Designing a Minibinder Against a PTS IIB Subunit

How can a small helical protein grip a surface where exposed loop backbone and a charged arginine lie beside methionines and aromatic rings? Polar groups need partners to replace the water they lose, while oily ones need a close fit. This is the problem posed by our target, the lactose/cellobiose-specific IIB subunit of a PTS system from Atopobiaceae. Nothing here has been tested at the bench, so every structure and every effect on binding is a model's prediction.

The target sequence: MKKIDLFCSAGMSTSMLANKMQEVADAHGIQVKVEAFSSTAIDFQVEHDTPDCILLGPQVRFSFDDVNAKYGAKIPVGVIESADYGNLNGERVLKMAISLIKRGSTA

The starting binder, 94 residues long: GEEEEYSEEELEEIYFELLRRYPERLDEESRILAKLILEENGGKLDKKELKKAYEELDERFFEEFAELAKNGDEEAMYRFILEQFVITNLLEAQ

The binder's first helix lies against the target's Met12, Met16, Tyr85 and Gly86. Its second meets the target loop from Ser9 to Met12, and its third covers the target's Pro58 to Phe62. Each step makes replacements in the current lead, the best binder so far, and is judged against it.

What does F62S do in the second helix, where the binder's Phe62 only grazes the target's Gly11? The predicted effect is neutral, and the lead stays. Serine settles against Gly11, which suggests that the ring contributes little in this pose.

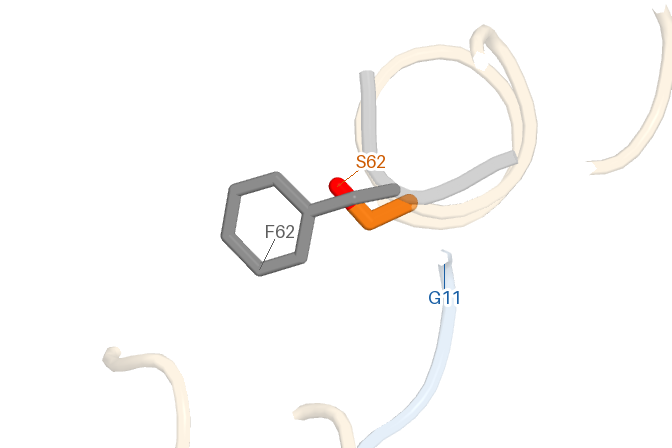
F62S beside the target's Gly11, with the old side chain gray, the new one orange and target residues blue. In every panel, a dashed line is a polar contact in that particular model; only those that persist from model to model count as bonds in the text.

Can amides stand in for acids, with D58N and E92N? The binder's Asp58 rests on the target's Ser9 and Ala10 and hydrogen-bonds to the backbone of Ala10 and Gly11, while its Glu92 forms a salt bridge with the target's Arg61. The predicted effect is strongly negative, with no reliable binding pose. Losing both charges probably weakens two anchors, though we cannot divide the blame.

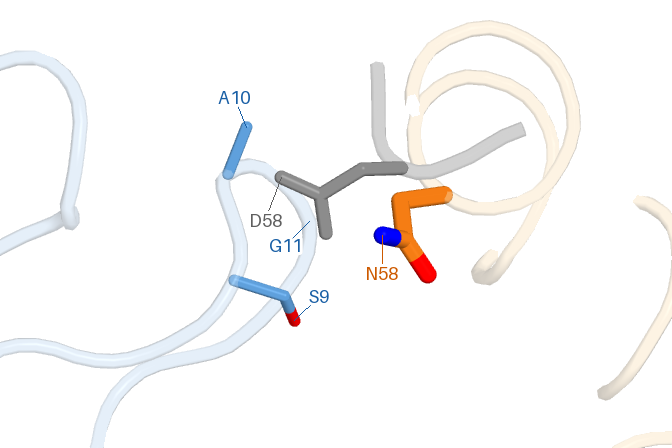
D58N with the target's Ser9, Ala10 and Gly11.

How about L19Q with K51R? The binder's Leu19 lies on the target's Tyr85 and Gly86, and its Lys51 scarcely reaches the target's Asp66. Predicted binding is essentially unchanged, so neither is kept. Glutamine holds only Tyr85, while arginine finds the target's Phe62, perhaps an even trade.

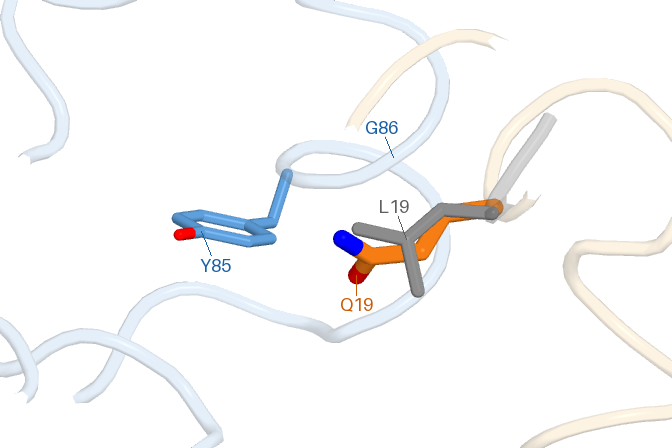
L19Q with the target's Tyr85 and Gly86.

What follows from Y15L and L91R? The binder's Tyr15 presses on the target's Met12 and hydrogen-bonds to its Gln59, and the binder's Leu91 leans on the target's Phe62. Here the predicted effect is negative and large, and no convincing complex forms. Losing a ring or putting charge into an oily contact could each be responsible.

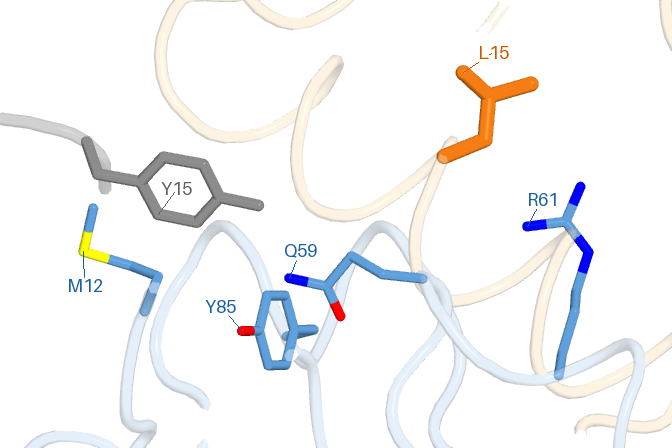
Y15L, laid onto the earlier design's pose, with the target's Met12, Gln59, Arg61 and Tyr85.

Now take F61Y and L91I: what happens where the binder's Phe61 meets the target's Met12, and its Leu91 the target's Phe62? The predicted effect is negligible, and the lead stands. Both contacts survive, tyrosine adds the target's Gly11, and the binder's Lys51 forms a salt bridge with the target's Asp66. Extra contacts need not mean a better design.

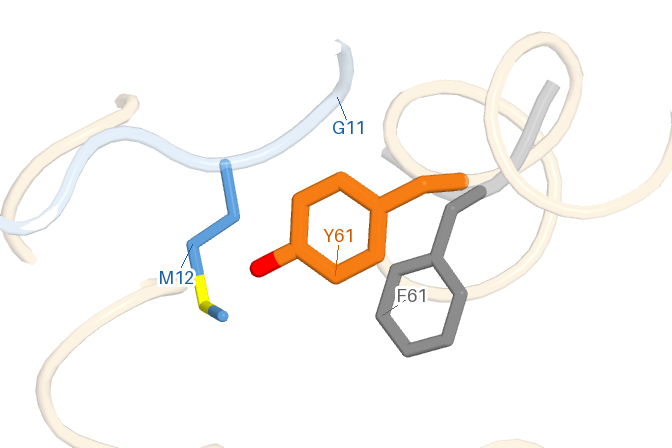
F61Y with the target's Gly11 and Met12.

What does T88V do to the third helix? The binder's Thr88 sits against the target's Gln59, Arg61 and Phe62, hydrogen-bonding to the Gln59 backbone. The predicted effect is positive, and this becomes the current lead. Valine loses the hydrogen bond but keeps all three neighbors. It has threonine's shape with a methyl in place of the hydroxyl, so it is probably cheaper to bury beside an aromatic ring.

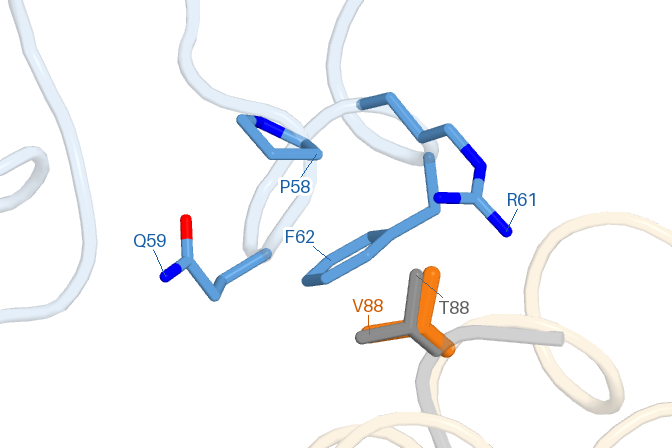
T88V with the target's Pro58, Gln59, Arg61 and Phe62.

And if F85Y adds a hydroxyl to the binder's Phe85, which lies on the target's Pro58 and Gln59? No real change is predicted, and it is not adopted. Tyrosine keeps Gln59, loses Pro58 and makes no hydrogen bond to the target, so the hydroxyl seems to earn nothing.

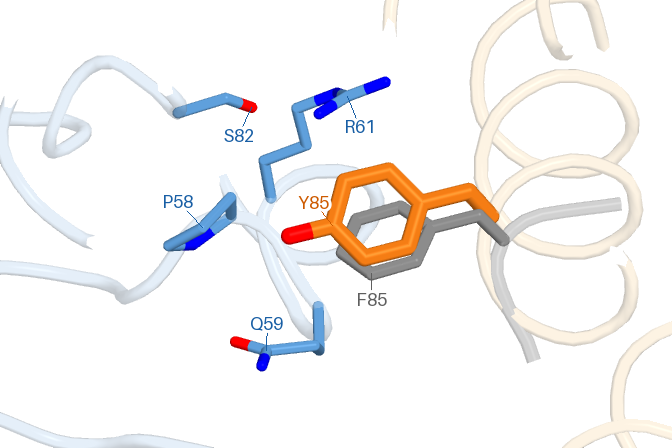
F85Y with the target's Pro58, Gln59, Arg61 and Ser82.

How does the first helix respond to L19F with R20G? The binder's Leu19 covers the target's Tyr85 and Gly86, while its Arg20 hydrogen-bonds to the Gly86 backbone and touches the target's Asn87. A sharply negative effect is predicted, leaving no dependable pose. The ring may lack room in this lead, or glycine may loosen the helix while giving up a hydrogen bond.

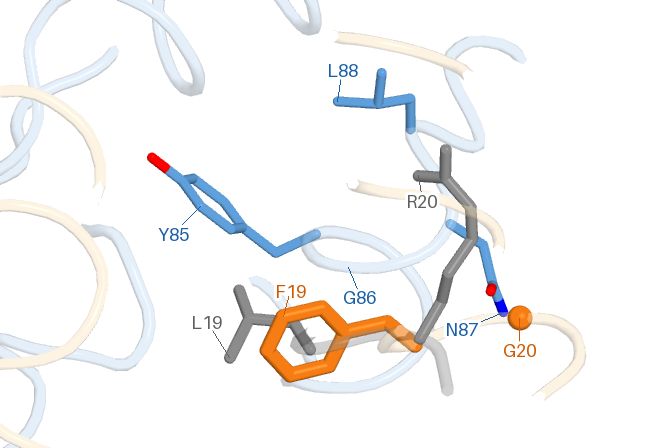
L19F and R20G with the target's Tyr85, Gly86, Asn87 and Leu88.

What if E12D accompanies D58N? The binder's Glu12 hydrogen-bonds to the side chain and backbone of the target's Ser13, and its Asp58 grips the target's Ala10 and Gly11 backbone. The predicted effect is negative. Asp12 keeps only the backbone bond, though it also touches the target's Met12, and Asn58 merely rests on the target's Ser9. A looser hold on this loop is the likely cost.

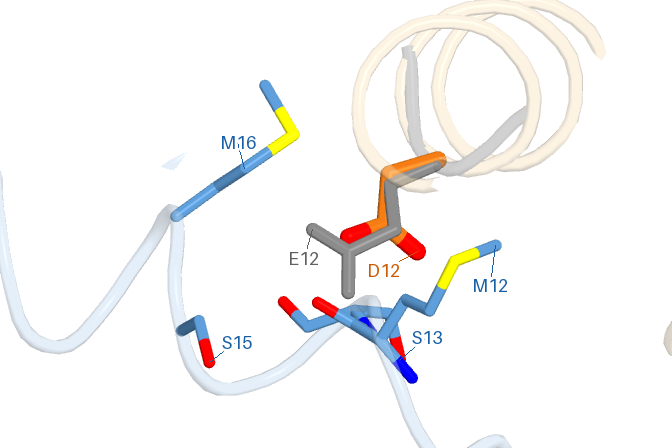
E12D with the target's Met12, Ser13, Ser15 and Met16.

What about D58E with F61Y, altering that same backbone grip and the binder ring on the target's Met12? The pair has a negative predicted effect. Glutamate bonds to the target's Ala10 but no longer to Gly11, and tyrosine touches Gly11 and Met12. Since F61Y was tolerated in an earlier pairing, suspicion falls on the longer acid, which may fit the loop less well.

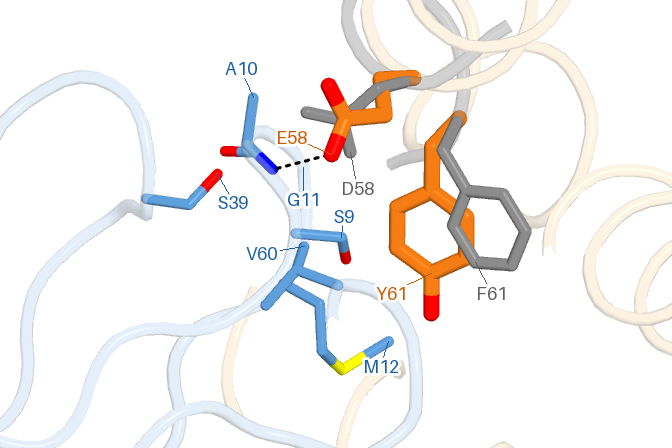
D58E and F61Y with the target's Ser9, Ala10, Gly11, Met12, Ser39 and Val60.

What does E92A reveal about the binder's Glu92, which lies on the target's Arg61 and Phe62 and pairs with the arginine's charge? Its predicted effect is negative. Alanine hardly reaches either residue, so the lost salt bridge, the lost bulk or both could matter.

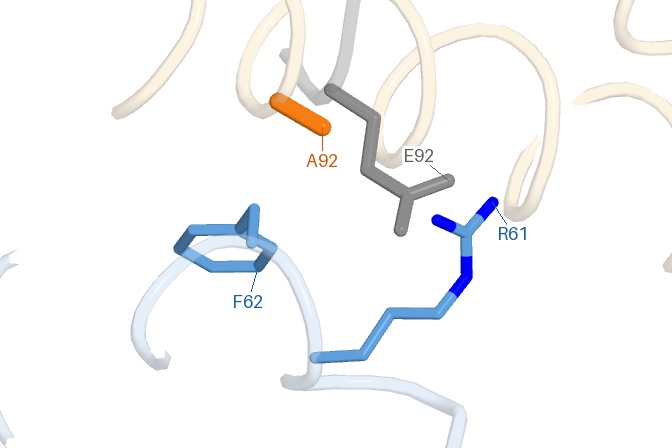
E92A with the target's Arg61 and Phe62.

Where do Y15F and F62R take us? The binder's Tyr15 contacts the target's Met12 and hydrogen-bonds to its Gln59, and the binder's Phe62 now rests on the target's Gly11. The predicted effect is severely negative, without a trustworthy pose. Arginine may be unwelcome by a loop that accepts an acid, but this step cannot separate that from the missing hydroxyl.

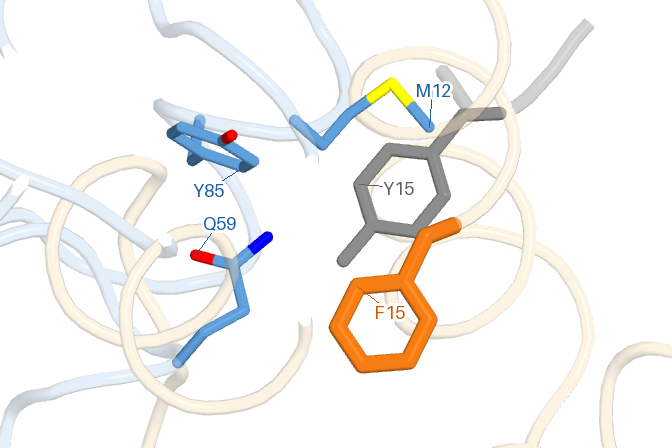
Y15F, laid onto the earlier design's pose, with the target's Met12, Gln59 and Tyr85.

How do E13N and E92L fare, with the binder's Glu13 on the target's Met16 and its Glu92 bridging to the target's Arg61? The prediction is a negative effect. Asparagine still touches Met16, and leucine covers the target's Arg61 and Phe62 without a salt bridge. Read alongside E92A, this suggests that charge matters beyond bulk, although E13N may contribute.

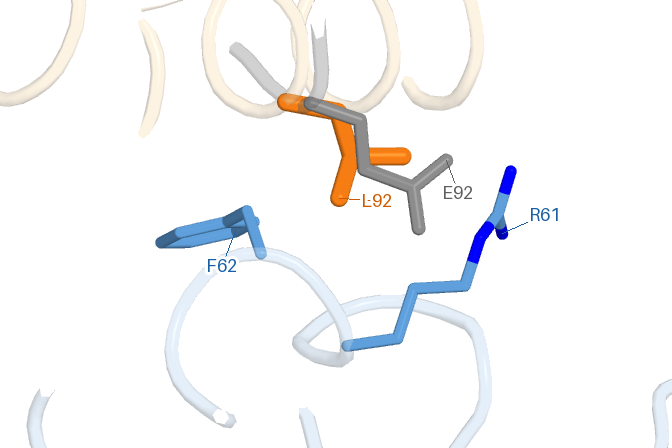
E92L with the target's Arg61 and Phe62.

Suppose L91W enlarges the binder residue on the target's Phe62 while E92D shortens the acid on its Arg61: what then? The predicted effect is heavily negative, and no credible pose remains. Tryptophan may crowd the interface, aspartate may fall short of the arginine, or both.

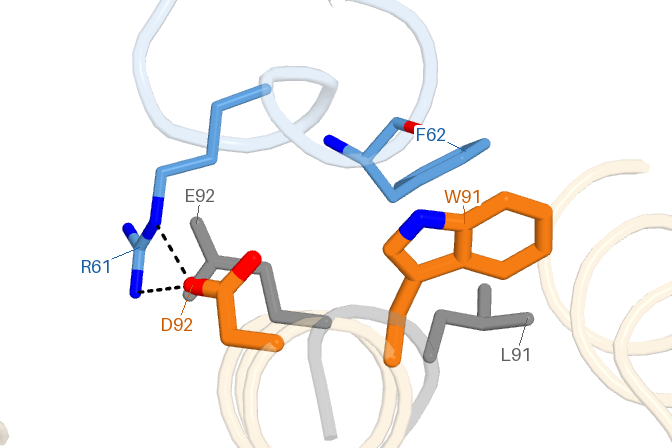
L91W and E92D with the target's Arg61 and Phe62.

What comes of L11V with Y15F? The binder's Leu11 just brushes the target's Met12, while its Tyr15 lies on Met12 and hydrogen-bonds to the target's Gln59. The predicted effect is positive, and both enter the current lead. Valine makes no steady contact, while Phe15 gives up the hydrogen bond and touches the target's Met12 and Tyr85. The binder's Asp58 also gains a bond to the target's Ser9. Better nonpolar packing is a plausible cause, though neither replacement is tested alone.

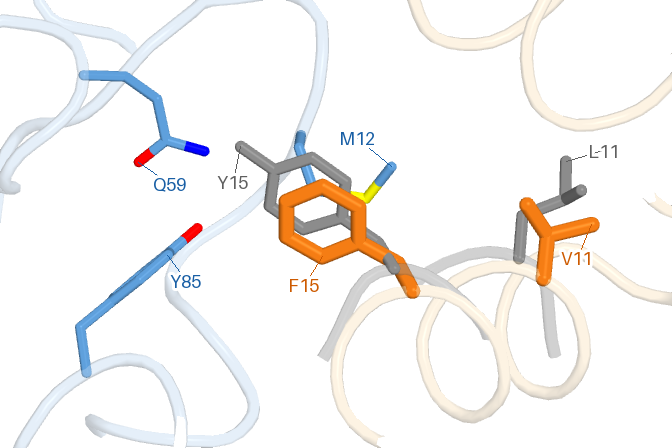
L11V and Y15F with the target's Met12, Gln59 and Tyr85.

What do L19F and R20G do in this lead? The binder's Leu19 still covers the target's Tyr85 and Gly86, while its Arg20 now only touches the target's Asn87. The predicted effect is strongly positive, giving a new current lead. Phe19 spans the target's Ser82, Tyr85 and Gly86, and Gly20 makes almost no contact. The binder's Pro23 now meets the target's Ser82 and Ala83, and its Asp27 forms a salt bridge with the target's Arg61. This same pair was damaging before L11V and Y15F, which may have reseated the helix so that the ring fits and the arginine is dispensable.

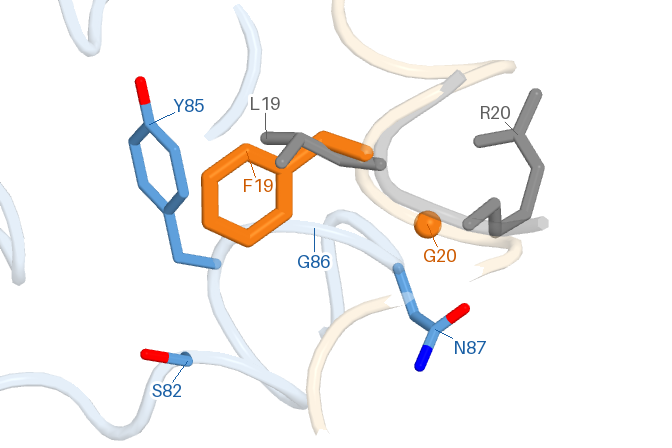
L19F and R20G with the target's Ser82, Tyr85, Gly86 and Asn87.

Does length matter in D27E, where the binder's Asp27 pairs with the target's Arg61 and hydrogen-bonds to its Ser82? The predicted effect is about nil, so aspartate stays. Glutamate keeps both bonds and rests on Ser82, which the binder's Pro23 no longer touches. Either acid seems able to reach.

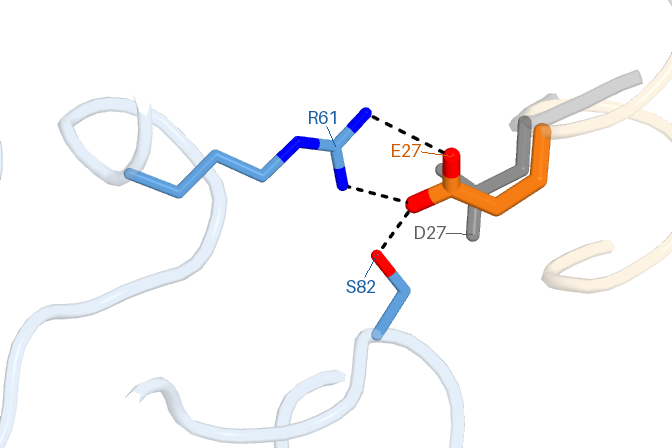
D27E with the target's Arg61 and Ser82.

And P23V with F62R? The binder's Pro23 lies on the target's Ser82 and Ala83, and its Phe62 now on the target's Met12. The predicted effect is deeply negative, with no well-defined complex. Both variants carrying F62R lose their pose, which makes arginine suspect, but removing proline could also reshape the first helix.

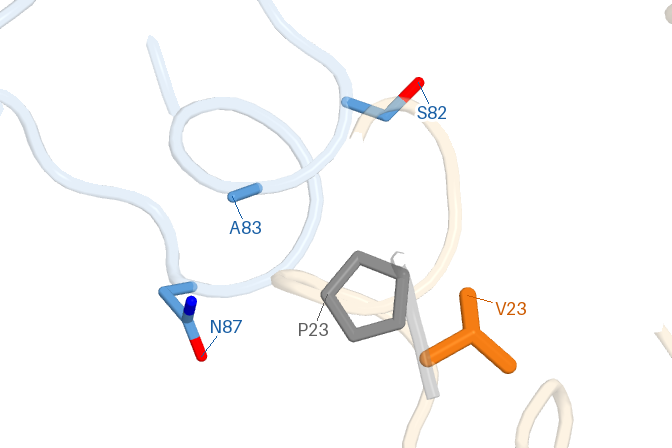
P23V, laid onto the earlier design's pose, with the target's Ser82, Ala83 and Asn87.

The best design overall carries T88V, L11V, Y15F, L19F and R20G. It has a confidently modelled interface and is predicted to bind far better than the start.

Its sequence: GEEEEYSEEEVEEIFFELFGRYPERLDEESRILAKLILEENGGKLDKKELKKAYEELDERFFEEFAELAKNGDEEAMYRFILEQFVIVNLLEAQ

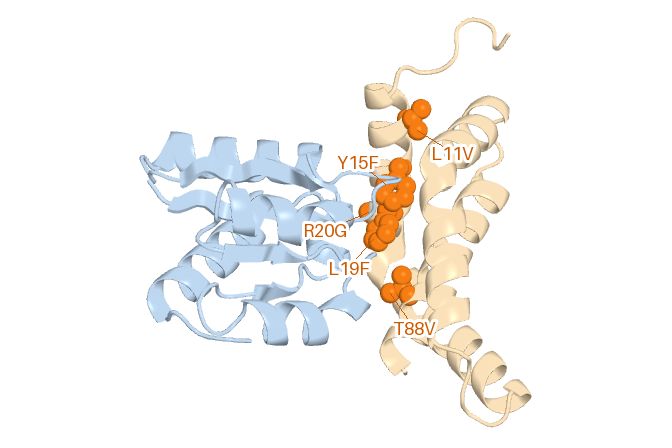
The whole final complex, with the target pale blue, the binder pale orange and side chains that differ from the start as orange spheres.

So what does this target want? The predictions favor phenylalanines at binder positions 15, 16 and 19 across the target's Met12, Met16, Tyr85 and Gly86, with another aromatic ring at 61 on Met12. Phe19 is favored only together with Gly20, and only once Val11 and Phe15 are present. Against the target's Pro58 to Phe62, they favor a ring at binder position 85, valine at 88 and leucine or isoleucine at 91.

Around this packing, they favor well-placed acids on the binder: Asp58 for the target's Ser9 to Gly11 loop, and Glu92 plus either acid at 27 for the target's Arg61. Uncharged residues at binder positions 58 and 92 are best avoided. So, on the less certain evidence of paired replacements, are resized acids at 12, 58 and 92, leucine at 15, valine at 23, arginine at 62 or 91, and tryptophan at 91.